Substitutions in a minibinder directed at the twitching motility protein PilT

The starting design was an 88-residue helical minibinder modelled against the twitching motility protein PilT from the Terrabacteria group. The target sequence may represent a single domain of that protein.

Target sequence: MSKQEIVYNVKEEIAMIQIIVGAKGKGKTKILIDKANSEIGAVKGNVFYLDKSNKIMYELNNKIRLINVKDYCIETPKEFIGFVCGLIAANHDLQKIYLDSFMKIACTCQEDISDVLDKIEMISTKFQVDFIISISINENDLPDTKKQNVIVAL

Starting design: SLKAIFKMLLRQGQKRLRKVVKNNPNMDLDALRDKLLDAVAEILQEIVDDPEFDYSVEFIAKMAKELAKFVKGLMKQQMRENRKRQKQ

In silico complex, binder last:
Amino acid sequence: MSKQEIVYNVKEEIAMIQIIVGAKGKGKTKILIDKANSEIGAVKGNVFYLDKSNKIMYELNNKIRLINVKDYCIETPKEFIGFVCGLIAANHDLQKIYLDSFMKIACTCQEDISDVLDKIEMISTKFQVDFIISISINENDLPDTKKQNVIVAL
Amino acid sequence: SLKAIFKMLLRQGQKRLRKVVKNNPNMDLDALRDKLLDAVAEILQEIVDDPEFDYSVEFIAKMAKELAKFVKGLMKQQMRENRKRQKQ
Repeated sequence: MSKQEIVYNVKEEIAMIQIIVGAKGKGKTKILIDKANSEIGAVKGNVFYLDKSNKIMYELNNKIRLINVKDYCIETPKEFIGFVCGLIAANHDLQKIYLDSFMKIACTCQEDISDVLDKIEMISTKFQVDFIISISINENDLPDTKKQNVIVAL
Repeated sequence: SLKAIFKMLLRQGQKRLRKVVKNNPNMDLDALRDKLLDAVAEILQEIVDDPEFDYSVEFIAKMAKELAKFVKGLMKQQMRENRKRQKQ
């Protein structure tokens, strides 16, 4: 690798994970939708929004691809992780993934969430994809190592 | 020594990167990341273009890795600072 290739490659984006926490009904979905709609104009690649239903379809900018995870036989965290990897593999220009209702779509719970979030972080780093994740949990109950990624606590 | 020079250049780079964050306290996180990575590229290019010494590919690669790691840390710190301001 040449010195100039090294300098060029550092200009690639460093992927980030951003987490929104709060109890159910506190307005996390609205914040996530507003964030996705405000960011789509600046994204050079493709953007996916994963949710447990199609309820919010008409609230999203039509350039954002809404995926109802419940349509695809996802019943375990391992299946969810595989599904996310499959989306990335099939969509080389995928830049951002918004994950709404995280515990429901990833089929996980408060006690097991750390392992799933660690795997999402590994995927984010390896493939240089940003994740913005909405989780129905109080900030104090989020694993300590993930609290630094919280951008909003409701 | 070359190790001492590496540490000096790394500290200088880290100082420049901290200044970027300090000078842009309300910048959108995605935009701040872009600005920090541009600064890292500038720092590395200055090292590559040093008229007094031809640093090896290995030296440049190690510096790039350390500066990118530092940017990741700065982004996490900024997320925490943004939350503190939100809670006021």

The binder met the target with its second and third helices. Binder residues L37, V40, A41, L44, V48, I60 and V71 lay along the target's N-terminal stretch from K3 to I14, while binder M79 and R83 reached the C-terminal segment around I151. Salt bridges joined binder D54 to target K3, D30 to K96, R33 to E13 and D130, and R83 and K87 to E139.

All structures here were computed, and each binding outcome is a prediction drawn from a modelled interface rather than a measurement. Each variant was made from the best design up to that point, called the parent sequence.

1. R33K and Q45S were introduced together in helix 2. Binder R33 had paired with target E13 and D130, hydrogen-bonded to the I14 backbone and rested against I14 and M16, whereas Q45 only grazed Q4 and V7. The substitutions were predicted to disfavor binding. Lysine kept only the D130 salt bridge, suggesting that it could not replace arginine's broad guanidinium group, although Q45S may have contributed.

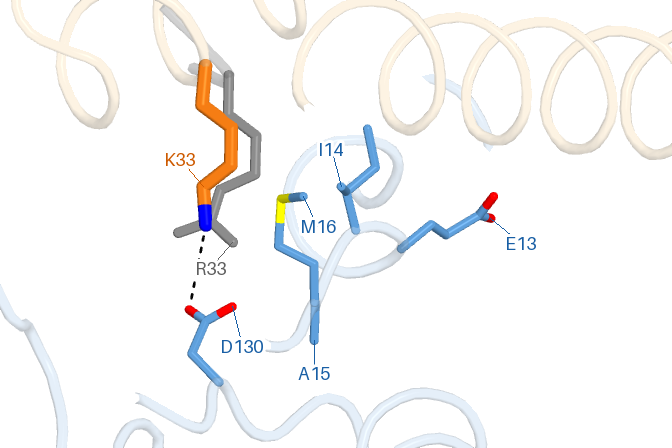
Binder substitution R33K, with the old side chain in gray, the new one in orange, and target E13, I14, M16 and D130 in blue. Dashes in these pictures mark polar contacts in a single prediction; the text goes by what most predictions agree on, which may be fewer bonds.

2. L37I altered a leucine that lay against target E13 and I14. Placed in the parent sequence, it impaired predicted binding. Isoleucine still touched V10, K11 and I14, so the contacts offered no clear explanation. Its β-branched shape may have suited this helical site poorly.

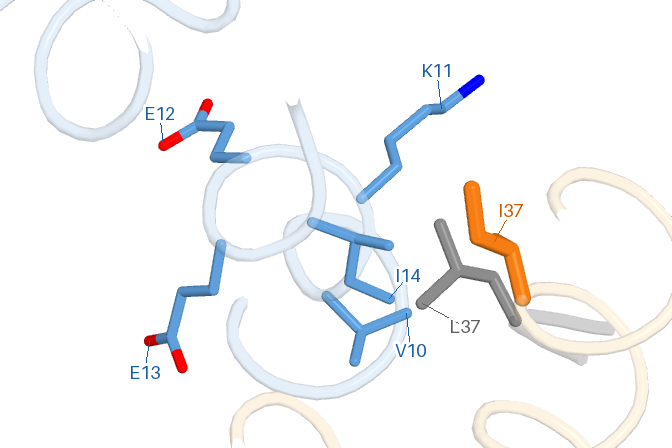
Binder substitution L37I beside target V10, K11, E13 and I14.

3. Q45W and V57Y replaced a glutamine at the fringe of target Q4 and V7 and a valine resting on target K3. The variant's computed affinity declined relative to the parent sequence. Tryptophan reached Q4, V7 and Y8, while tyrosine met S2 and I6 instead of K3. The added aromatic surface may not have repaid the loss of packing around K3.

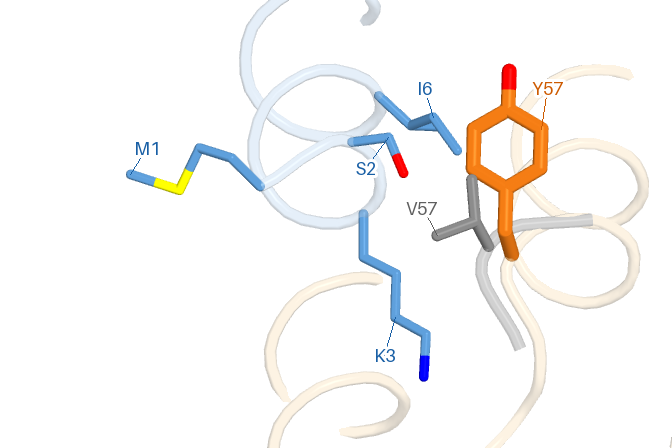
Binder substitution V57Y near target S2, K3 and I6.

4. I60F was combined with R83E. Binder I60 had contacted target K3 and I6, and R83 had paired with E139 while lying against V150 and I151. In the model, the pair disfavored binding. Phenylalanine added a contact with V7 and glutamate one with V152, but the salt bridge gave way to two neighboring negative charges, a likely source of the decline.

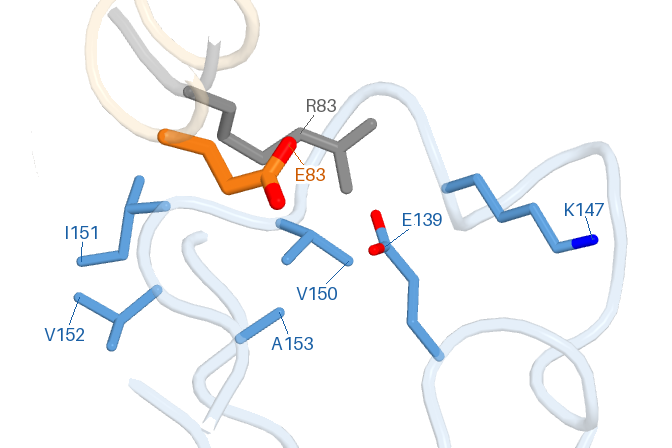
Binder substitution R83E near target E139, V150, I151 and V152.

5. L37A shortened the side chain facing target E13 and I14, and R80Q replaced an arginine that scarcely reached Q148. Together they boosted predicted binding, and the variant became the parent sequence. Alanine touched K11, while glutamine settled against Q148 and hydrogen-bonded to the backbone of Q148 and V150. These bonds plausibly helped, though the effects of the two substitutions were not separated.

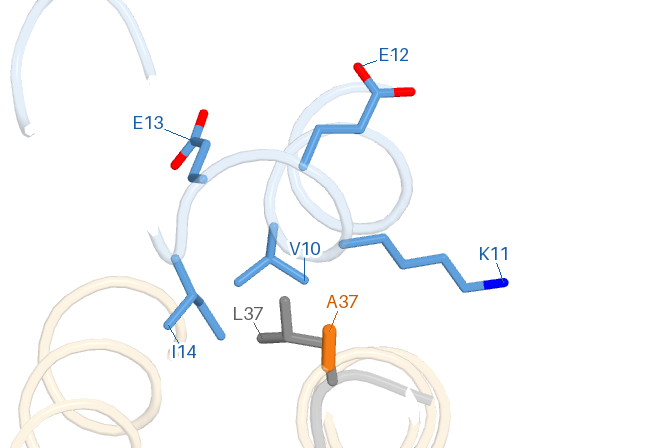
Binder substitution L37A beside target K11, E13 and I14.

6. K72Y and Q80N were made in helix 3. Binder K72 had touched target I14 and hydrogen-bonded to T125, and Q80 had bonded to the Q148 and V150 backbone. In silico, affinity fell below that of the parent sequence. Tyrosine engaged E121 instead, and asparagine only brushed K147 and Q148. One methylene shorter than glutamine, it probably could not reach the same backbone groups.

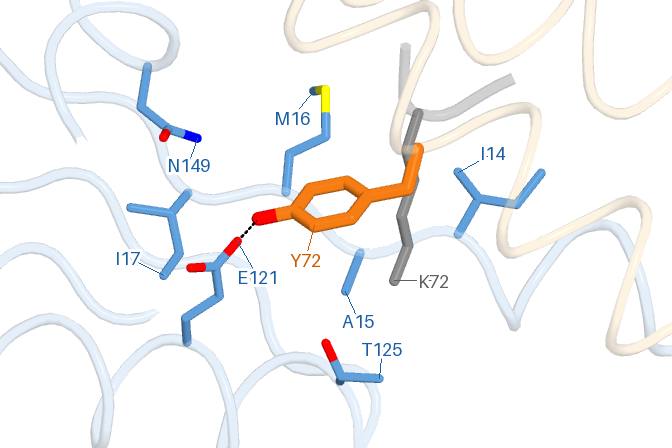
Binder substitution K72Y near target I14, E121 and T125.

7. D30E was paired with M79R. Binder D30 had formed a salt bridge with target K96, close to the acidic E39 and D130, and M79 had nestled among M16, Q18, N149 and I151. These substitutions were predicted to disfavor binding strongly. Glutamate kept the K96 bridge, whereas arginine bonded to the Q148 backbone but gave up M16 and Q18. A charged group may have fitted badly where the nonpolar methionine had lain.

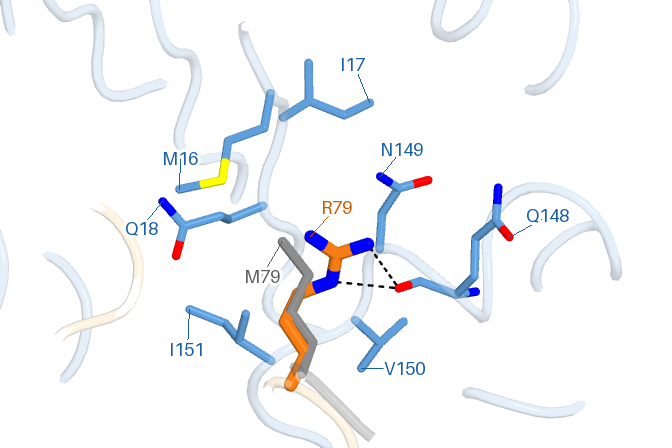
Binder substitution M79R among target M16, Q18, Q148, N149 and I151.

8. D54N and Y55R altered the binder loop that held target K3 through a salt bridge from D54 and a backbone hydrogen bond from Y55. Swapped into the parent sequence, they impaired modelled binding. The backbone bond survived, but asparagine offered only a hydrogen bond in place of the charge pair. Removing an acid and adding a base probably made the loop less attractive to the lysine.

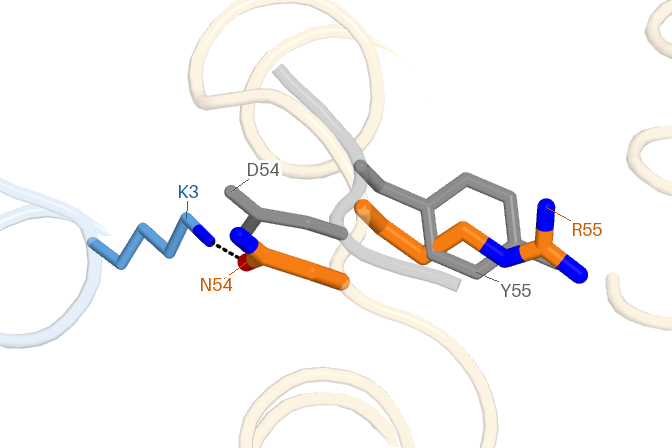
Binder substitutions D54N and Y55R beside target K3.

9. L29Y and D30A replaced a leucine in marginal contact with target Q18 and the aspartate paired with K96. Computed affinity declined sharply. Tyrosine leaned on Q18, alanine made no lasting contact, and binder M79 lost its hold on M16 and Q18. Both the missing salt bridge and the disturbed methionine packing could have contributed.

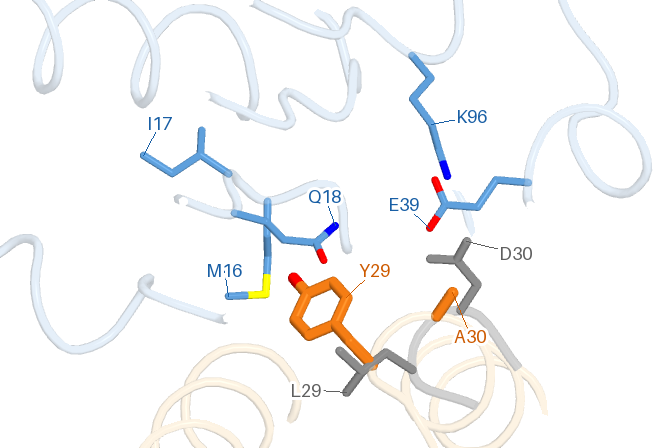
Binder substitutions L29Y and D30A near target M16, Q18, E39 and K96.

10. Y55A and Q80L changed the residue whose backbone bonded to target K3 and the glutamine bonded to Q148 and V150. The combination was predicted to disfavor binding. Alanine preserved the K3 bond, which required no particular side chain, but leucine made no steady contact. Loss of the glutamine amide was therefore the likelier cause.

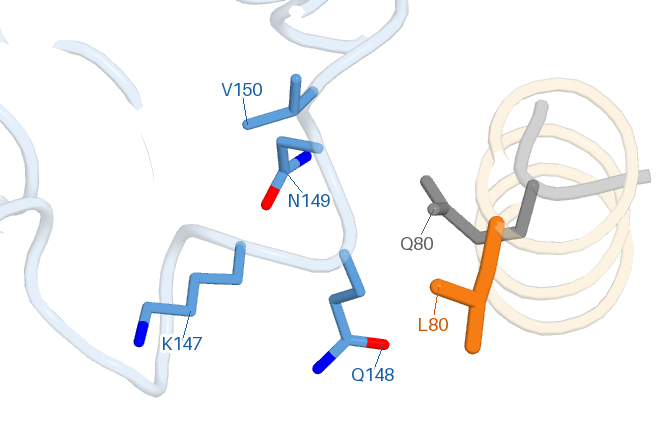
Binder substitution Q80L near target K147, Q148, N149 and V150.

11. A31K, at a position without steady target contact, was combined with Y55F, at the backbone link to target K3. Introduced into the parent sequence, they left predicted binding essentially unaltered and were not retained. Lysine found no partner and phenylalanine kept the backbone bond, suggesting that the tyrosine hydroxyl mattered little.

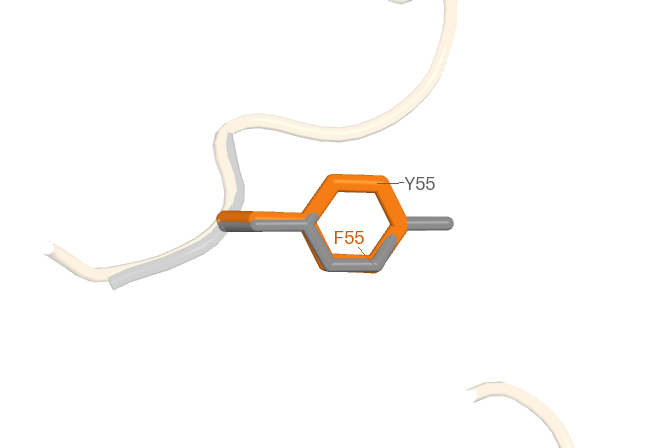
Binder substitution Y55F, with no target residue near enough to be drawn.

12. L29Q and Q80Y replaced the leucine skimming target Q18 and the glutamine anchored to Q148 and V150. In silico, affinity dropped far below that of the parent sequence. The new glutamine hardly reached I151, and tyrosine had no stable partner. Binder D30 also lost its bridge to K96, and M79 its contact with Q18, so the large decline may have reflected several losses together.

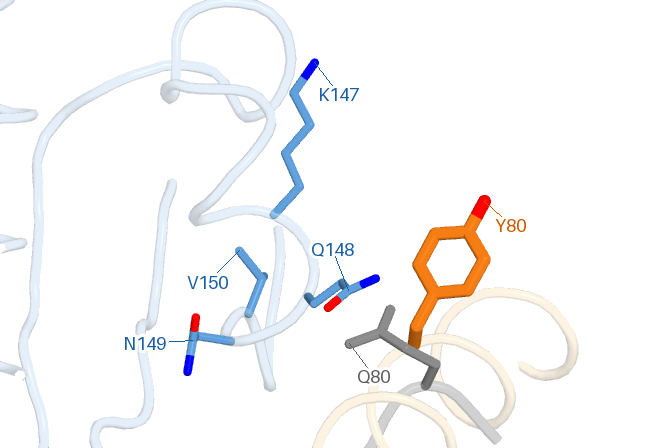
Binder substitution Q80Y near target K147, Q148, N149 and V150.

13. A68L enlarged a helix 3 alanine that had only glancing contact with target V10 and I14. The substitution was predicted to favor binding and was carried into the parent sequence. Leucine packed against V10, E13 and I14, although binder K72 lost its contact with I14. The gain belonged to this substitution alone, and probably came from filling a gap over a largely hydrophobic patch.

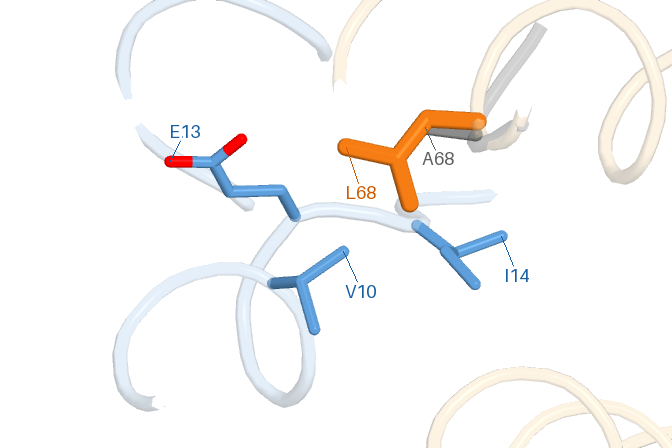
Binder substitution A68L beside target V10, E13 and I14.

14. K3E changed the binder's own K3, which had no steady target contact, and R83L replaced the arginine that paired with target E139 and touched V150 and I151. Modelled binding was about unchanged, and the parent sequence was kept. Leucine lay against V150, V152 and A153, and binder K87 paired with E139, but Q80 lost its bonds to the target backbone. Gains and losses may have cancelled.

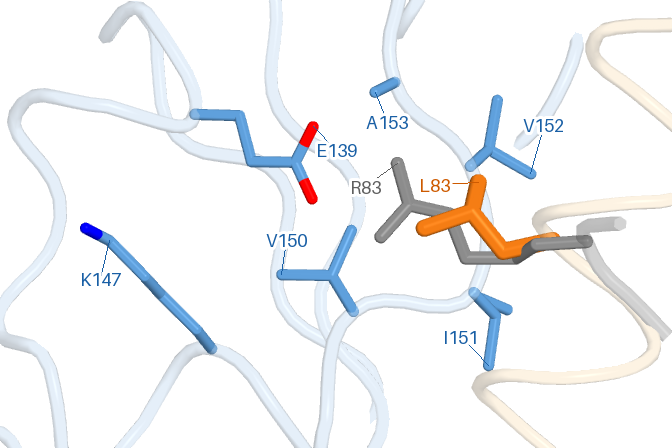
Binder substitution R83L near target E139, V150, V152 and A153.

15. R33L and Q80L removed two polar side chains. Binder R33 had engaged target D130, M16 and the I14 backbone, and Q80 the backbone of Q148 and V150. Computed affinity declined steeply. L33 touched only I14, L80 merely grazed Q148, and binder D30 lost its bridge to K96. Leucine apparently could not compensate for the polar interactions at one or both sites.

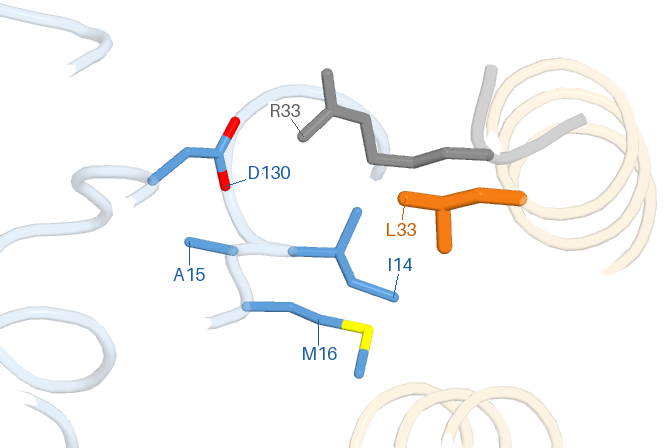
Binder substitution R33L near target I14, M16 and D130.

16. A37Q was combined with R83L. Binder A37 had touched only target K11, while R83 had contacted E139, V150 and I151. The pair was predicted to favor binding, and the variant became the parent sequence. Glutamine hydrogen-bonded to the backbone of K11, E13 and I14, where the target helix opened into a loop. Leucine covered V150, V152 and A153, and binder Q86 gained contact with V152. Because R83L had been roughly neutral alongside K3E, A37Q was the likelier source of the gain, perhaps by satisfying backbone groups exposed at the helix end.

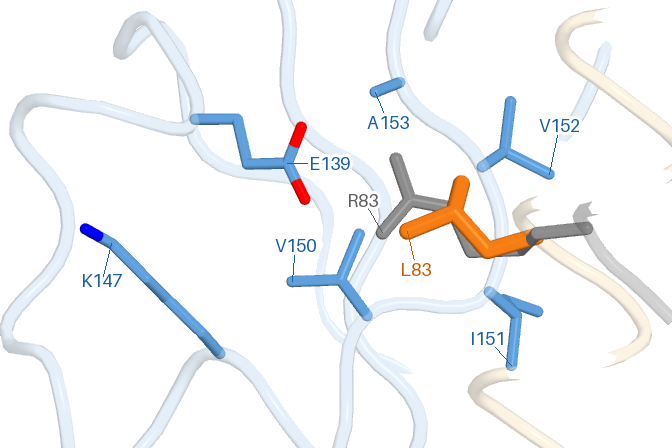
Binder substitution R83L beside target E139 and the segment from V150 to A153.

17. A41G and L83Y replaced an alanine resting on target K11 and the leucine against V150, V152 and A153. Swapped into the parent sequence, they impaired predicted binding. Tyrosine added contact with I151 and a hydrogen bond to E139, but binder Q86 lost its contacts with V152 and A153, and glycine only brushed V7 and V10. Glycine's lack of a side chain and low helix propensity may have outweighed the new interactions.

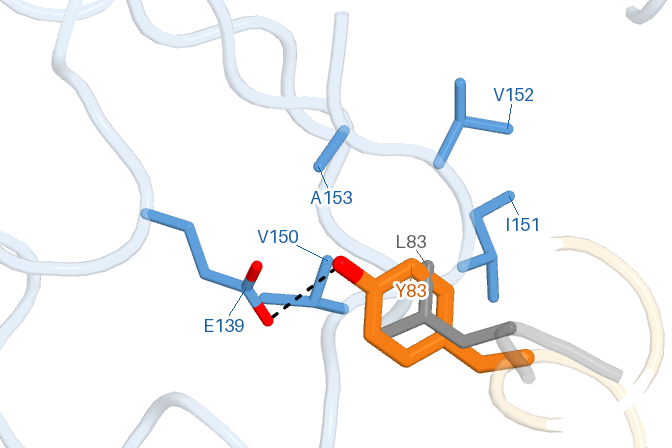
Binder substitution L83Y near target E139, V150, I151, V152 and A153.

18. A41G was paired with L83F, again changing the residues facing target K11 and the V150, V152 and A153 patch. Computed affinity declined relative to the parent sequence. Phenylalanine added contacts with E139 and I151, but glycine left K11, and binder Q37 lost its hydrogen bonds to the target backbone. A41G was a plausible common cause in this variant and the previous one, although a penalty for an aromatic ring at position 83 could not be excluded.

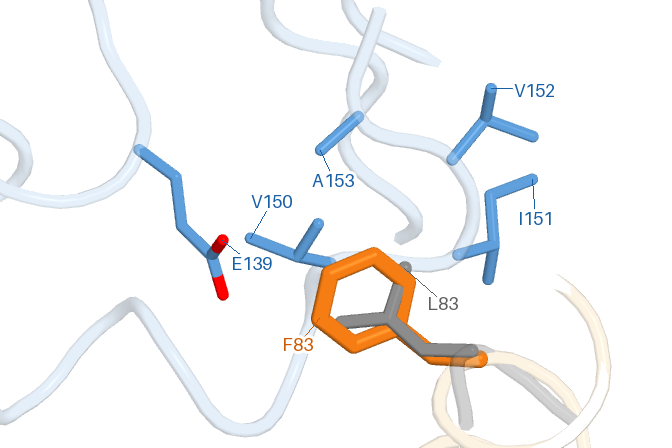
Binder substitution L83F near target E139, V150, I151, V152 and A153.

The best design overall was variant 16, which differed from the start by L37Q, A68L, R80Q and R83L. Its predicted binding was far better than that of the starting design, and its interface was modelled with confidence.

Final design: SLKAIFKMLLRQGQKRLRKVVKNNPNMDLDALRDKLQDAVAEILQEIVDDPEFDYSVEFIAKMAKELLKFVKGLMKQQMQENLKRQKQ

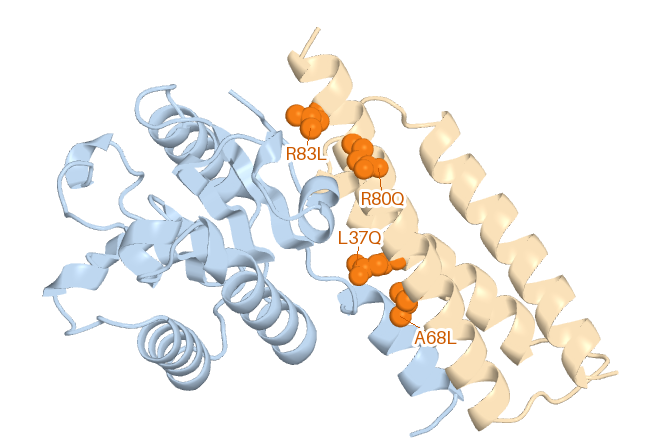
The whole final complex, with the target in pale blue, the binder in pale orange and the side chains that differ from the start as orange spheres.

Taken together, the predictions favored a nonpolar face along target V7, V10 and I14, supplied by binder V40, L44, V71 and a leucine rather than an alanine at position 68. They also favored methionine at 79, spanning target M16, Q18 and I151. Around this packing they preferred polar side chains long enough to reach the target backbone: arginine at 33, which also paired with D130, and glutamine at 37. Glutamine was the preferred residue at 80 as well, although in the final model it only rested against Q148. Aspartates at 30 and 54 complemented target K96 and K3, position 83 accepted arginine or leucine, and position 55 accepted tyrosine or phenylalanine.

The predictions argued against removing those salt bridges, placing an acid beside target E139, or using arginine at binder position 79, isoleucine at 37 or glycine at 41. New aromatic bulk at 29, 45, 57, 60, 72, 80 or 83 appeared only in variants with weaker predicted binding, even where it added contacts. Because most substitutions were made in pairs, these preferences were firmest for the two tested alone, in favor of leucine at 68 and against isoleucine at 37.